User: The target is a bacterial DUF2442 domain-containing protein: MTHPIYKILSIKIIAPYTLELMFDDNTVKKIDFRNILHGEMFTPLKDLKLFNQVKIDPEVFTIVWPNGADFDPALLHDWEKHEKELVERLTLKDSIT

The starting binder is a nanobody: AVQLQASGGGFVQPGGSLRLSCAASGFTFSLYSMGWFRQAPGKEREFVSYINGLTGSTYYEDSVKGRFTISRDNSKNTVYLQMNSLRAEDTATYYCAAGPFIGFGRRPGRYSYWGQGTQVTVSS

Modelled complex:
């Protein structure tokens, strides 16, 4: 049940709402965030100026935005495994982001 | 009404073991990440462990890694913390918390609901 703890080492903005992430295991992921910008925490990130202010939190090595939105690095590392369920949960009436 | 009821604390000698439980009600448990935090008198509340509600990923504060294990049982709406090889510095009130599944659960500000806590005392 224990997952490896991944650290995100670099971010590159490669298109609107699309980030390229490099992890400490040398994995590189390209993730389009457009479909998950819902709910109170993530809807403001539809403003591309705010989205483009993404940074790596130096304490926990995950991506974070100025409004406090962040992600579990394991979710980003295995994005394609979880994306469909993530999107489905974001449309549930009691989901919280 | 949301409730988180932590239990299983007590007195134990160094090297001993305890298993904490946190029973939840009032929300859709399987959609939430669950975390354990602790606070000793005169200290800040510190992160202990977290389990993600979407991925099942677990994370541990460095000082408890290899000694503590978080797990959850969605059929019982309960999260657990198995604590082995306990040390005097583990003495604290332990709190369980529930928060959104998408964010990173190391931070207390990510948690919407908090239990009342259970005391763990490690003393010879």
């Amino acid at each position: 049940m224990t997952h490896p703890i991944y650290k995100i080492l670099s971010i590159k903005i490669i298109a609107p709402y699309t980030l390229e992430l490099m992890f400490d295991d040398n994995t590189v992921k390209k993730i389009d965030f457009r479909n998950i910008l819902h709910g109170e925490m993530f809807t403001p990130l539809k403003d591309l100026k705010l989205f483009n202010q993404v940074k790596i939190d130096p304490e926990v090595f995950t991506i974070v935005w100025p409004n406090g939105a962040d992600f579990d690095p394991a979710l980003l590392h295995d994005w394609e495994k979880h994306e469909k369920e993530l999107v489905e949960r974001l449309t549930l009436k009691d989901s919280i982001t | 009404a949301v409730q988180l009821q932590a239990s299983g604390g007590g007195f134990v000698q160094p090297g001993g073991s305890l298993r904490l439980s946190c029973a939840a009600s009032g929300f859709t448990f399987s959609l939430y990440s669950m975390g354990w935090f602790r606070q000793a008198p005169g200290k800040e509340r510190e992160f202990v462990s977290y389990i993600n509600g979407l991925t099942g990923s677990t994370y541990y504060e460095d000082s408890v890694k290899g000694r503590f294990t978080i797990s959850r049982d969605n059929s019982k709406n309960t999260v657990y913390l198995q604590m082995n090889s306990l040390r005097a510095e583990d003495t604290a009130t332990y709190y369980c918390a529930a928060g959104p599944f998408i964010g990173f659960g190391r931070r207390p500000g990510r948690y919407s609901y908090w239990g009342q806590g259970t005391q763990v005392t490690v003393s010879s």

Where do they meet?

Advisor: All structures and binding outcomes here come from computation, not experiment. Numbering runs sequentially along each chain, without an antibody scheme.

The binder's CDR2 and CDR3 cover a hydrophobic patch formed by target F42, F71, L75 and L86. Binder F104 lies against target V60, T62 and P73, while CDR3 arginines pair with target D57 and D70. CDR1 rests near target R89 and I96, in a helical region.

User: What does F101->L + I102->T do in the binder's CDR3?

Advisor: This variant ranks higher and becomes the incumbent, the design that later substitutions build on. L101 keeps phenylalanine's contact with target R89 but leaves L86. T102 retains target F71 and L86, trades F42 and T97 for L75, and forms a backbone-to-backbone hydrogen bond with D72. Binder Y50 loses its hydrogen bond to that aspartate. Smaller side chains may let the loop settle closer, though neither substitution can take the credit alone.

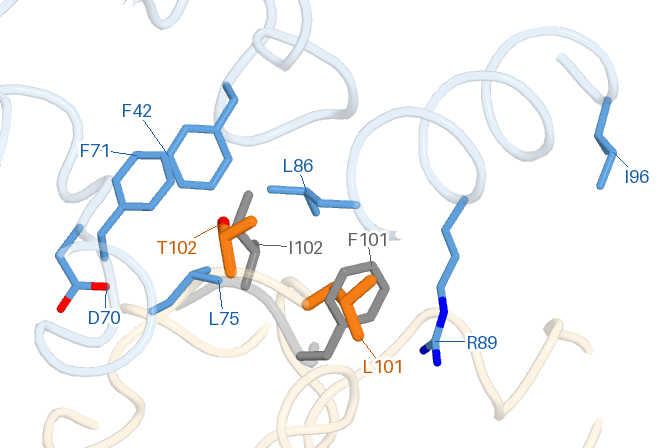
F101->L + I102->T, with old side chains gray, new ones orange, and target residues including F71, L86 and R89 blue. The close-ups each come from a single predicted structure, whose polar contacts are dashed; some don't hold up in repeat predictions, and the text doesn't count them.

User: What about F104->L?

Advisor: It ranks about the same, so the incumbent stays. Leucine covers target V60, T62, D72 and P73 as phenylalanine does, and keeps the backbone hydrogen bond to D70. This surface apparently does not require an aromatic ring.

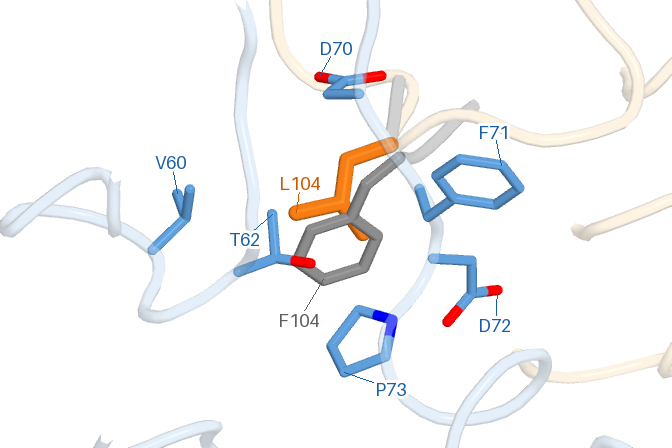
F104->L beside target V60, T62, D72 and P73.

User: And S57->A, in CDR2?

Advisor: The ranking hardly moves, and serine is kept. Either residue rests against target H3, suggesting that the hydroxyl contributes little.

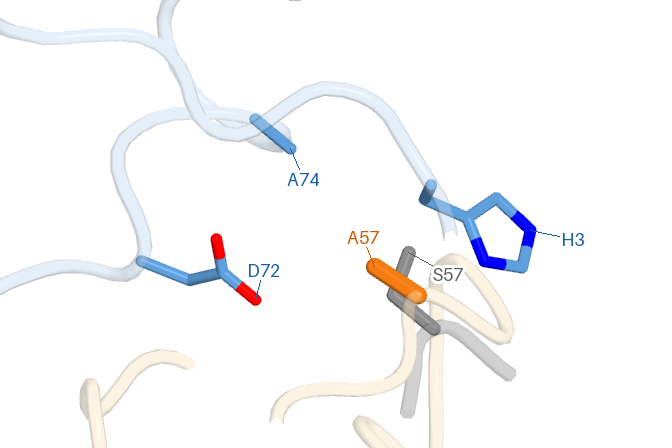
S57->A with target H3, D72 and A74.

User: How does N52->Q + L54->I + P100->D fare?

Advisor: It is predicted to bind more tightly, and all three substitutions carry forward. Q52 leans on target D72 where asparagine makes a hydrogen bond. I54 keeps leucine's target neighbors, L75, H82, E85, L86 and R89. D100 gives up proline's contact with target F42 and only grazes M41.

Meanwhile, binder Y50 regains its bond to target D72, and binder T102 reaches target F42 and hydrogen-bonds to the D70 backbone. The benefit may lie in these indirect adjustments.

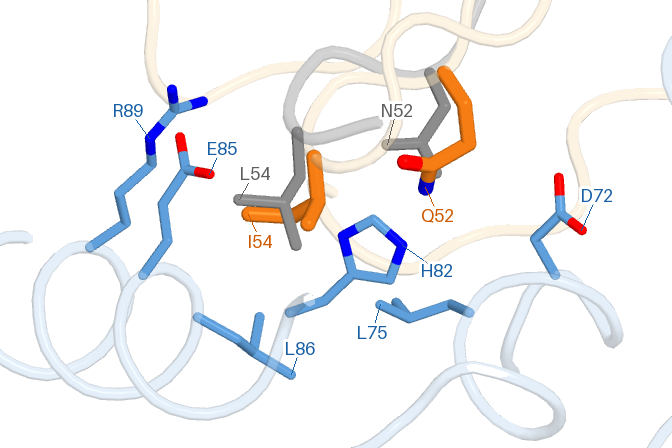
N52->Q + L54->I with target D72, L75, H82 and L86.

User: What happens with T102->M?

Advisor: The variant ranks lower, so threonine stays. Methionine keeps the hydrophobic contacts and extends to target I36 and L90, but loses the hydrogen bond to the D70 backbone. Extra nonpolar contact seems a poor exchange for a compact side chain whose hydroxyl can satisfy a backbone group.

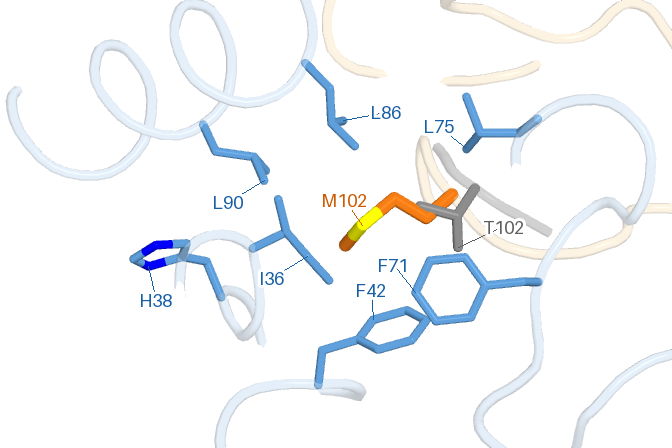
T102->M among target I36, F42, F71, L86 and L90.

User: And T55->S + T58->V?

Advisor: This pair ranks level with the incumbent and is not adopted. S55 only brushes target L75 and H82, which threonine sits against. V58, like the threonine it replaces, has just a glancing contact with the target's N-terminus. The methyl group at binder position 55 appears dispensable in this combination.

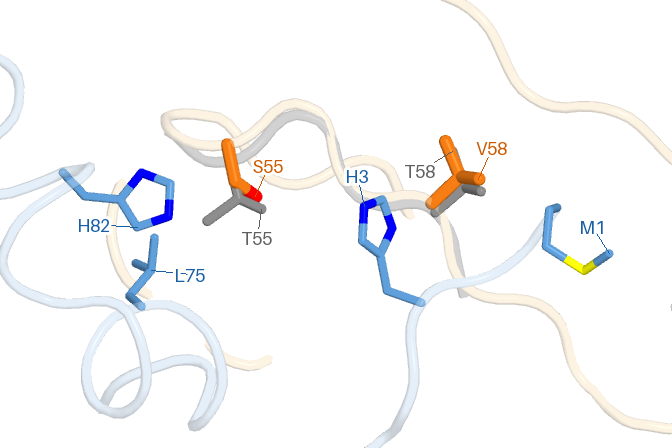
T55->S + T58->V near target M1, H3, L75 and H82.

User: What does R107->Y do in CDR3?

Advisor: Predicted binding is essentially unchanged, and arginine remains. Salt bridges to target D57 and D70 give way to tyrosine lying against V60, while binder T28 picks up target I96. The new packing may offset the lost charge pairing.

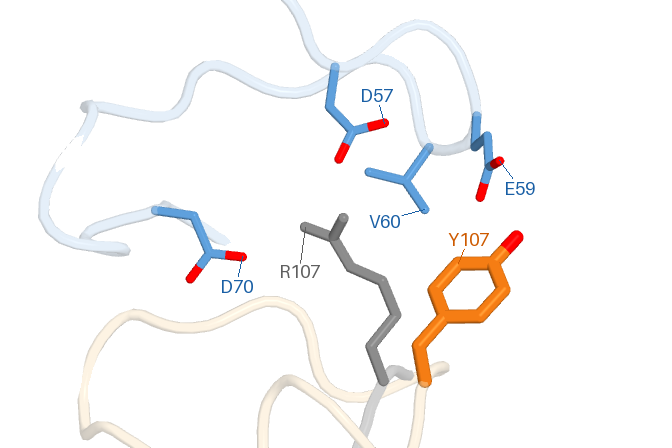
R107->Y with target D57, E59, V60 and D70.

User: And next door, R106->K?

Advisor: It ranks lower and is dropped. Both side chains merely skim target I5, so the contacts do not explain the difference.

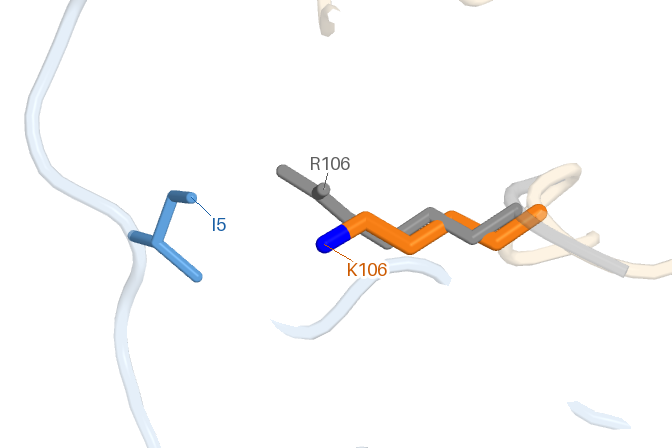
R106->K near target I5.

User: How about R110->K?

Advisor: This one ranks higher and joins the incumbent. Lysine preserves the salt bridge with target D70 and the hydrogen bond to the G68 backbone, without arginine's packing against those residues. Its smaller charged group may fit this acidic spot more easily, but no new contact accounts for the gain.

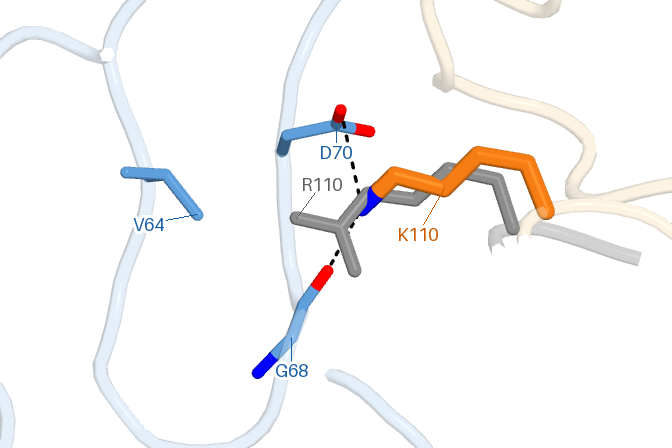
R110->K beside target V64, G68 and D70.

User: What comes of G103->K + F104->L?

Advisor: The variant is predicted to bind far more weakly and is discarded. G103 sits lightly against target D70, F71 and D72. Lysine there pairs with D70 and bonds to the target's G68 backbone, while binder K110 loses its own bond to G68. L104 keeps target V60, D72 and P73.

Since F104->L alone is neutral in an earlier incumbent, suspicion falls on K103. It may compete with binder K110, or disturb a loop shape that needs glycine.

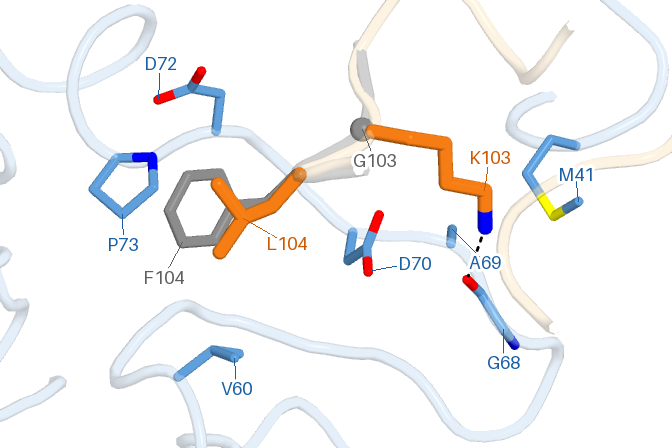
G103->K + F104->L with target V60, G68, D70 and P73.

User: And Q52->N + I54->H + R107->Y?

Advisor: Together they rank lower, leaving the incumbent in place. Each gains hydrogen bonding: N52 to target D72, H54 to target R89, and Y107 to target D57 and E59, in place of arginine's salt bridges. However, binder T102 loses target L75 and its bond to the D70 backbone. A polar histidine beside the hydrophobic patch could be responsible, but this variant does not isolate it.

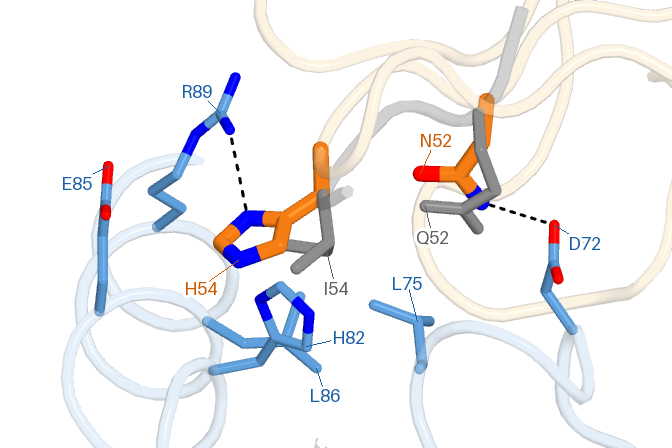
Q52->N + I54->H with target D72, L75, L86 and R89.

User: What about R106->F?

Advisor: It is predicted to bind more tightly and becomes the incumbent. Phenylalanine, like arginine, makes only marginal contact with target I5. The predictions thus prefer phenylalanine to arginine and arginine to lysine here, for reasons the contacts do not reveal.

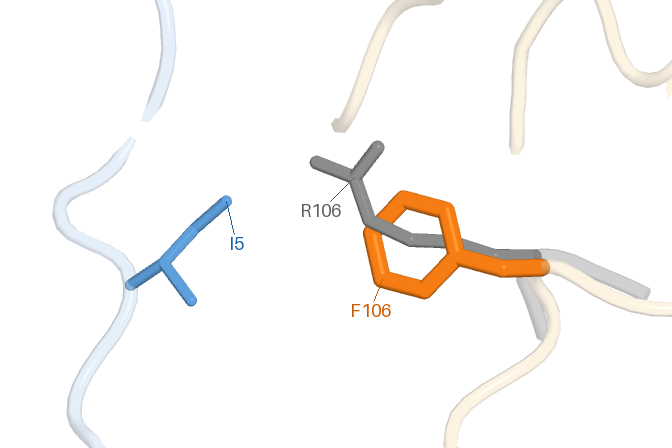
R106->F near target I5.

User: How does L101->D do?

Advisor: It ranks far lower, so leucine is retained. Aspartate forms salt bridges with target R89 and K93 instead of nestling against R89 and L90. Binder I54 also loses target H82 and L86, and binder L31 loses target K93. Although this helix carries positive charges, it seems to reward nonpolar contact here, perhaps because salt bridges cannot repay the cost of stripping water from a carboxylate.

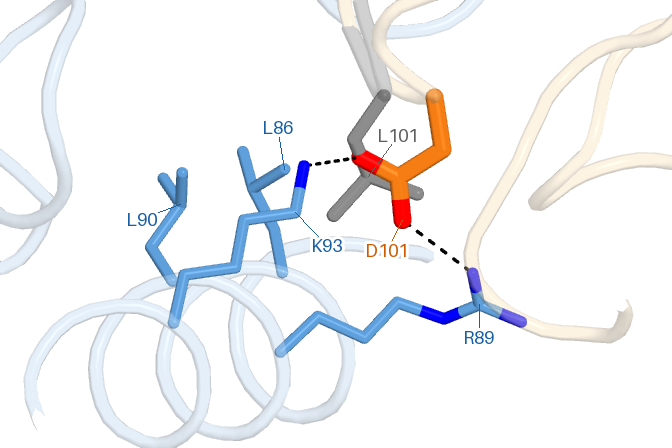
L101->D beside target L86, R89, L90 and K93.

User: And S30->L + G53->F + I54->L, across CDR1 and CDR2?

Advisor: Weaker binding is predicted, and none is kept. L30 and F53 preserve the backbone hydrogen bonds to target R89 and add packing against it, while L54 adds target E85. Yet binder Y50 and Q52 lose their interactions with target D72, and binder T58 loses its backbone bond to target H3. The added bulk may displace CDR2.

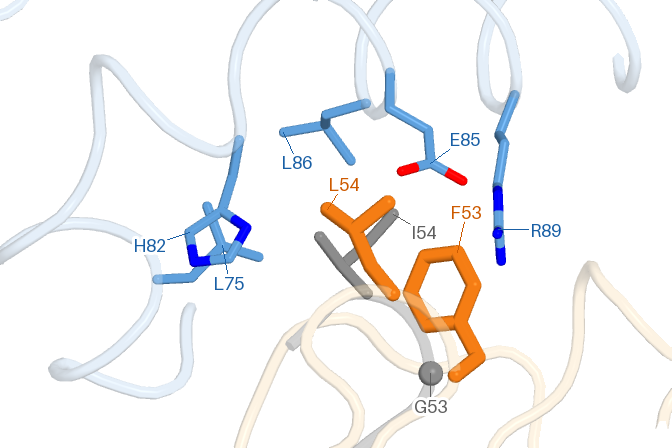
G53->F + I54->L with target L75, E85, L86 and R89.

User: What does S57->A do in the current incumbent?

Advisor: It again ranks about the same, and serine stays. Contact with target H3 persists, and a new contact between binder T28 and target I96 brings no evident advantage.

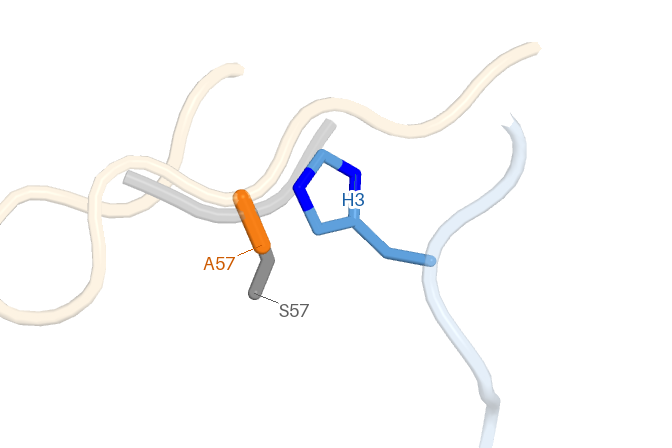
S57->A beside target H3.

User: What about T58->S + T102->L?

Advisor: This variant ranks far lower and is set aside. S58 hydrogen-bonds to the target's M1 backbone instead of H3. L102 reaches target L90 but loses L75 and the bond to the D70 backbone, and binder L101 loses target L90. This echoes methionine at position 102, although the change at 58 may share the blame.

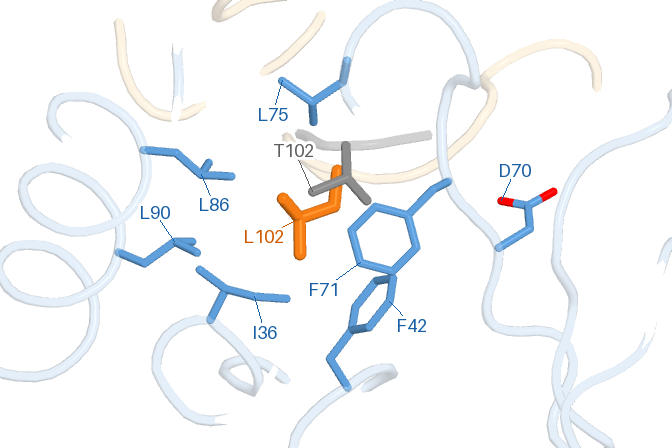
T102->L among target F42, D70, F71, L75 and L90.

User: And G56->S + R107->H + K110->S?

Advisor: It is predicted to bind more weakly, so the incumbent holds. S56 loses glycine's faint contact with target H3. H107 lies against target V60 without arginine's salt bridges to D57 and E59. S110 scarcely reaches target D70, giving up that salt bridge and the bond to G68. Removing both positive charges from this acidic surface is a plausible cause, though the individual effects are unresolved.

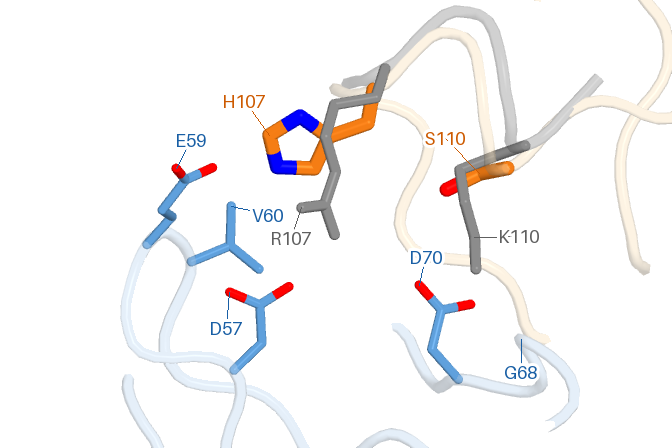
R107->H + K110->S with target D57, E59, V60, G68 and D70.

User: How does S57->A + T58->P + T102->V compare?

Advisor: It ranks lower and is not carried forward. A57 still touches target H3, as does P58, but proline cannot donate threonine's hydrogen bonds. V102 resembles threonine in shape and keeps target F42, F71, L75 and L86, yet lacks the hydroxyl that bonds to the D70 backbone. That fits a role for the hydroxyl, although proline could also explain the decline.

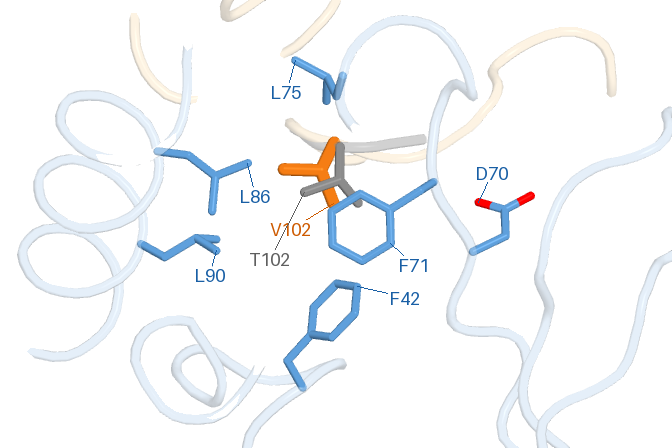
T102->V among target F42, D70, F71, L75 and L86.

User: Which design is best overall?

Advisor: The incumbent carrying N52->Q + L54->I + P100->D + F101->L + I102->T + R106->F + R110->K ranks far higher than the start, and its interface is predicted with confidence.

Its sequence is: AVQLQASGGGFVQPGGSLRLSCAASGFTFSLYSMGWFRQAPGKEREFVSYIQGITGSTYYEDSVKGRFTISRDNSKNTVYLQMNSLRAEDTATYYCAAGDLTGFGFRPGKYSYWGQGTQVTVSS

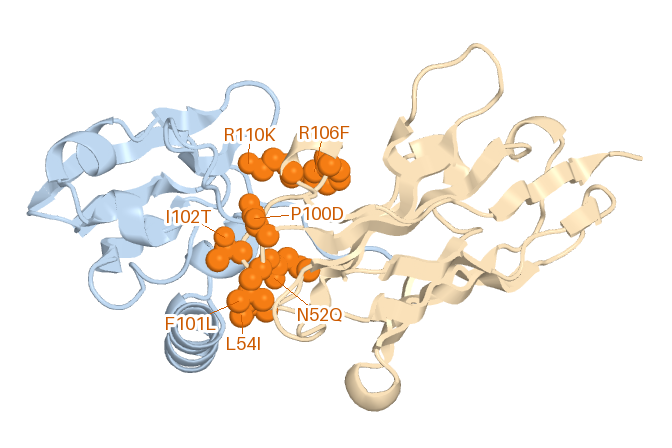
The final complex, with the target pale blue, the binder pale orange, and side chains that differ from the start as orange spheres.

User: What does this target want from a binder?

Advisor: The predictions favor threonine at binder position 102, where it fits against target F42, F71, L75 and L86 while hydrogen-bonding to the backbone at D70 and D72. Around it they favor nonpolar side chains: binder I54 and L101 against the helix bearing target R89, and phenylalanine or leucine at 104 over target V60 and P73.

On the acidic side, lysine is preferred at binder position 110, facing target D70, while 107 accepts arginine or tyrosine. Phenylalanine is favored at 106 without a clear structural reason. Binder Y50, Q52 and Y59 surround target D72, binder T58 bonds to target H3, and the backbones of binder S30 and G53 hold target R89.

The predictions disfavor aspartate at binder position 101, methionine at 102 and lysine at 106. Combined substitutions also caution, less conclusively, against leucine or valine at 102, lysine at 103, histidine at 54, bulk at 30 and 53, and removing the charges at 107 and 110 together. Added contacts tend not to help when they cost the packing and hydrogen bonds already in place.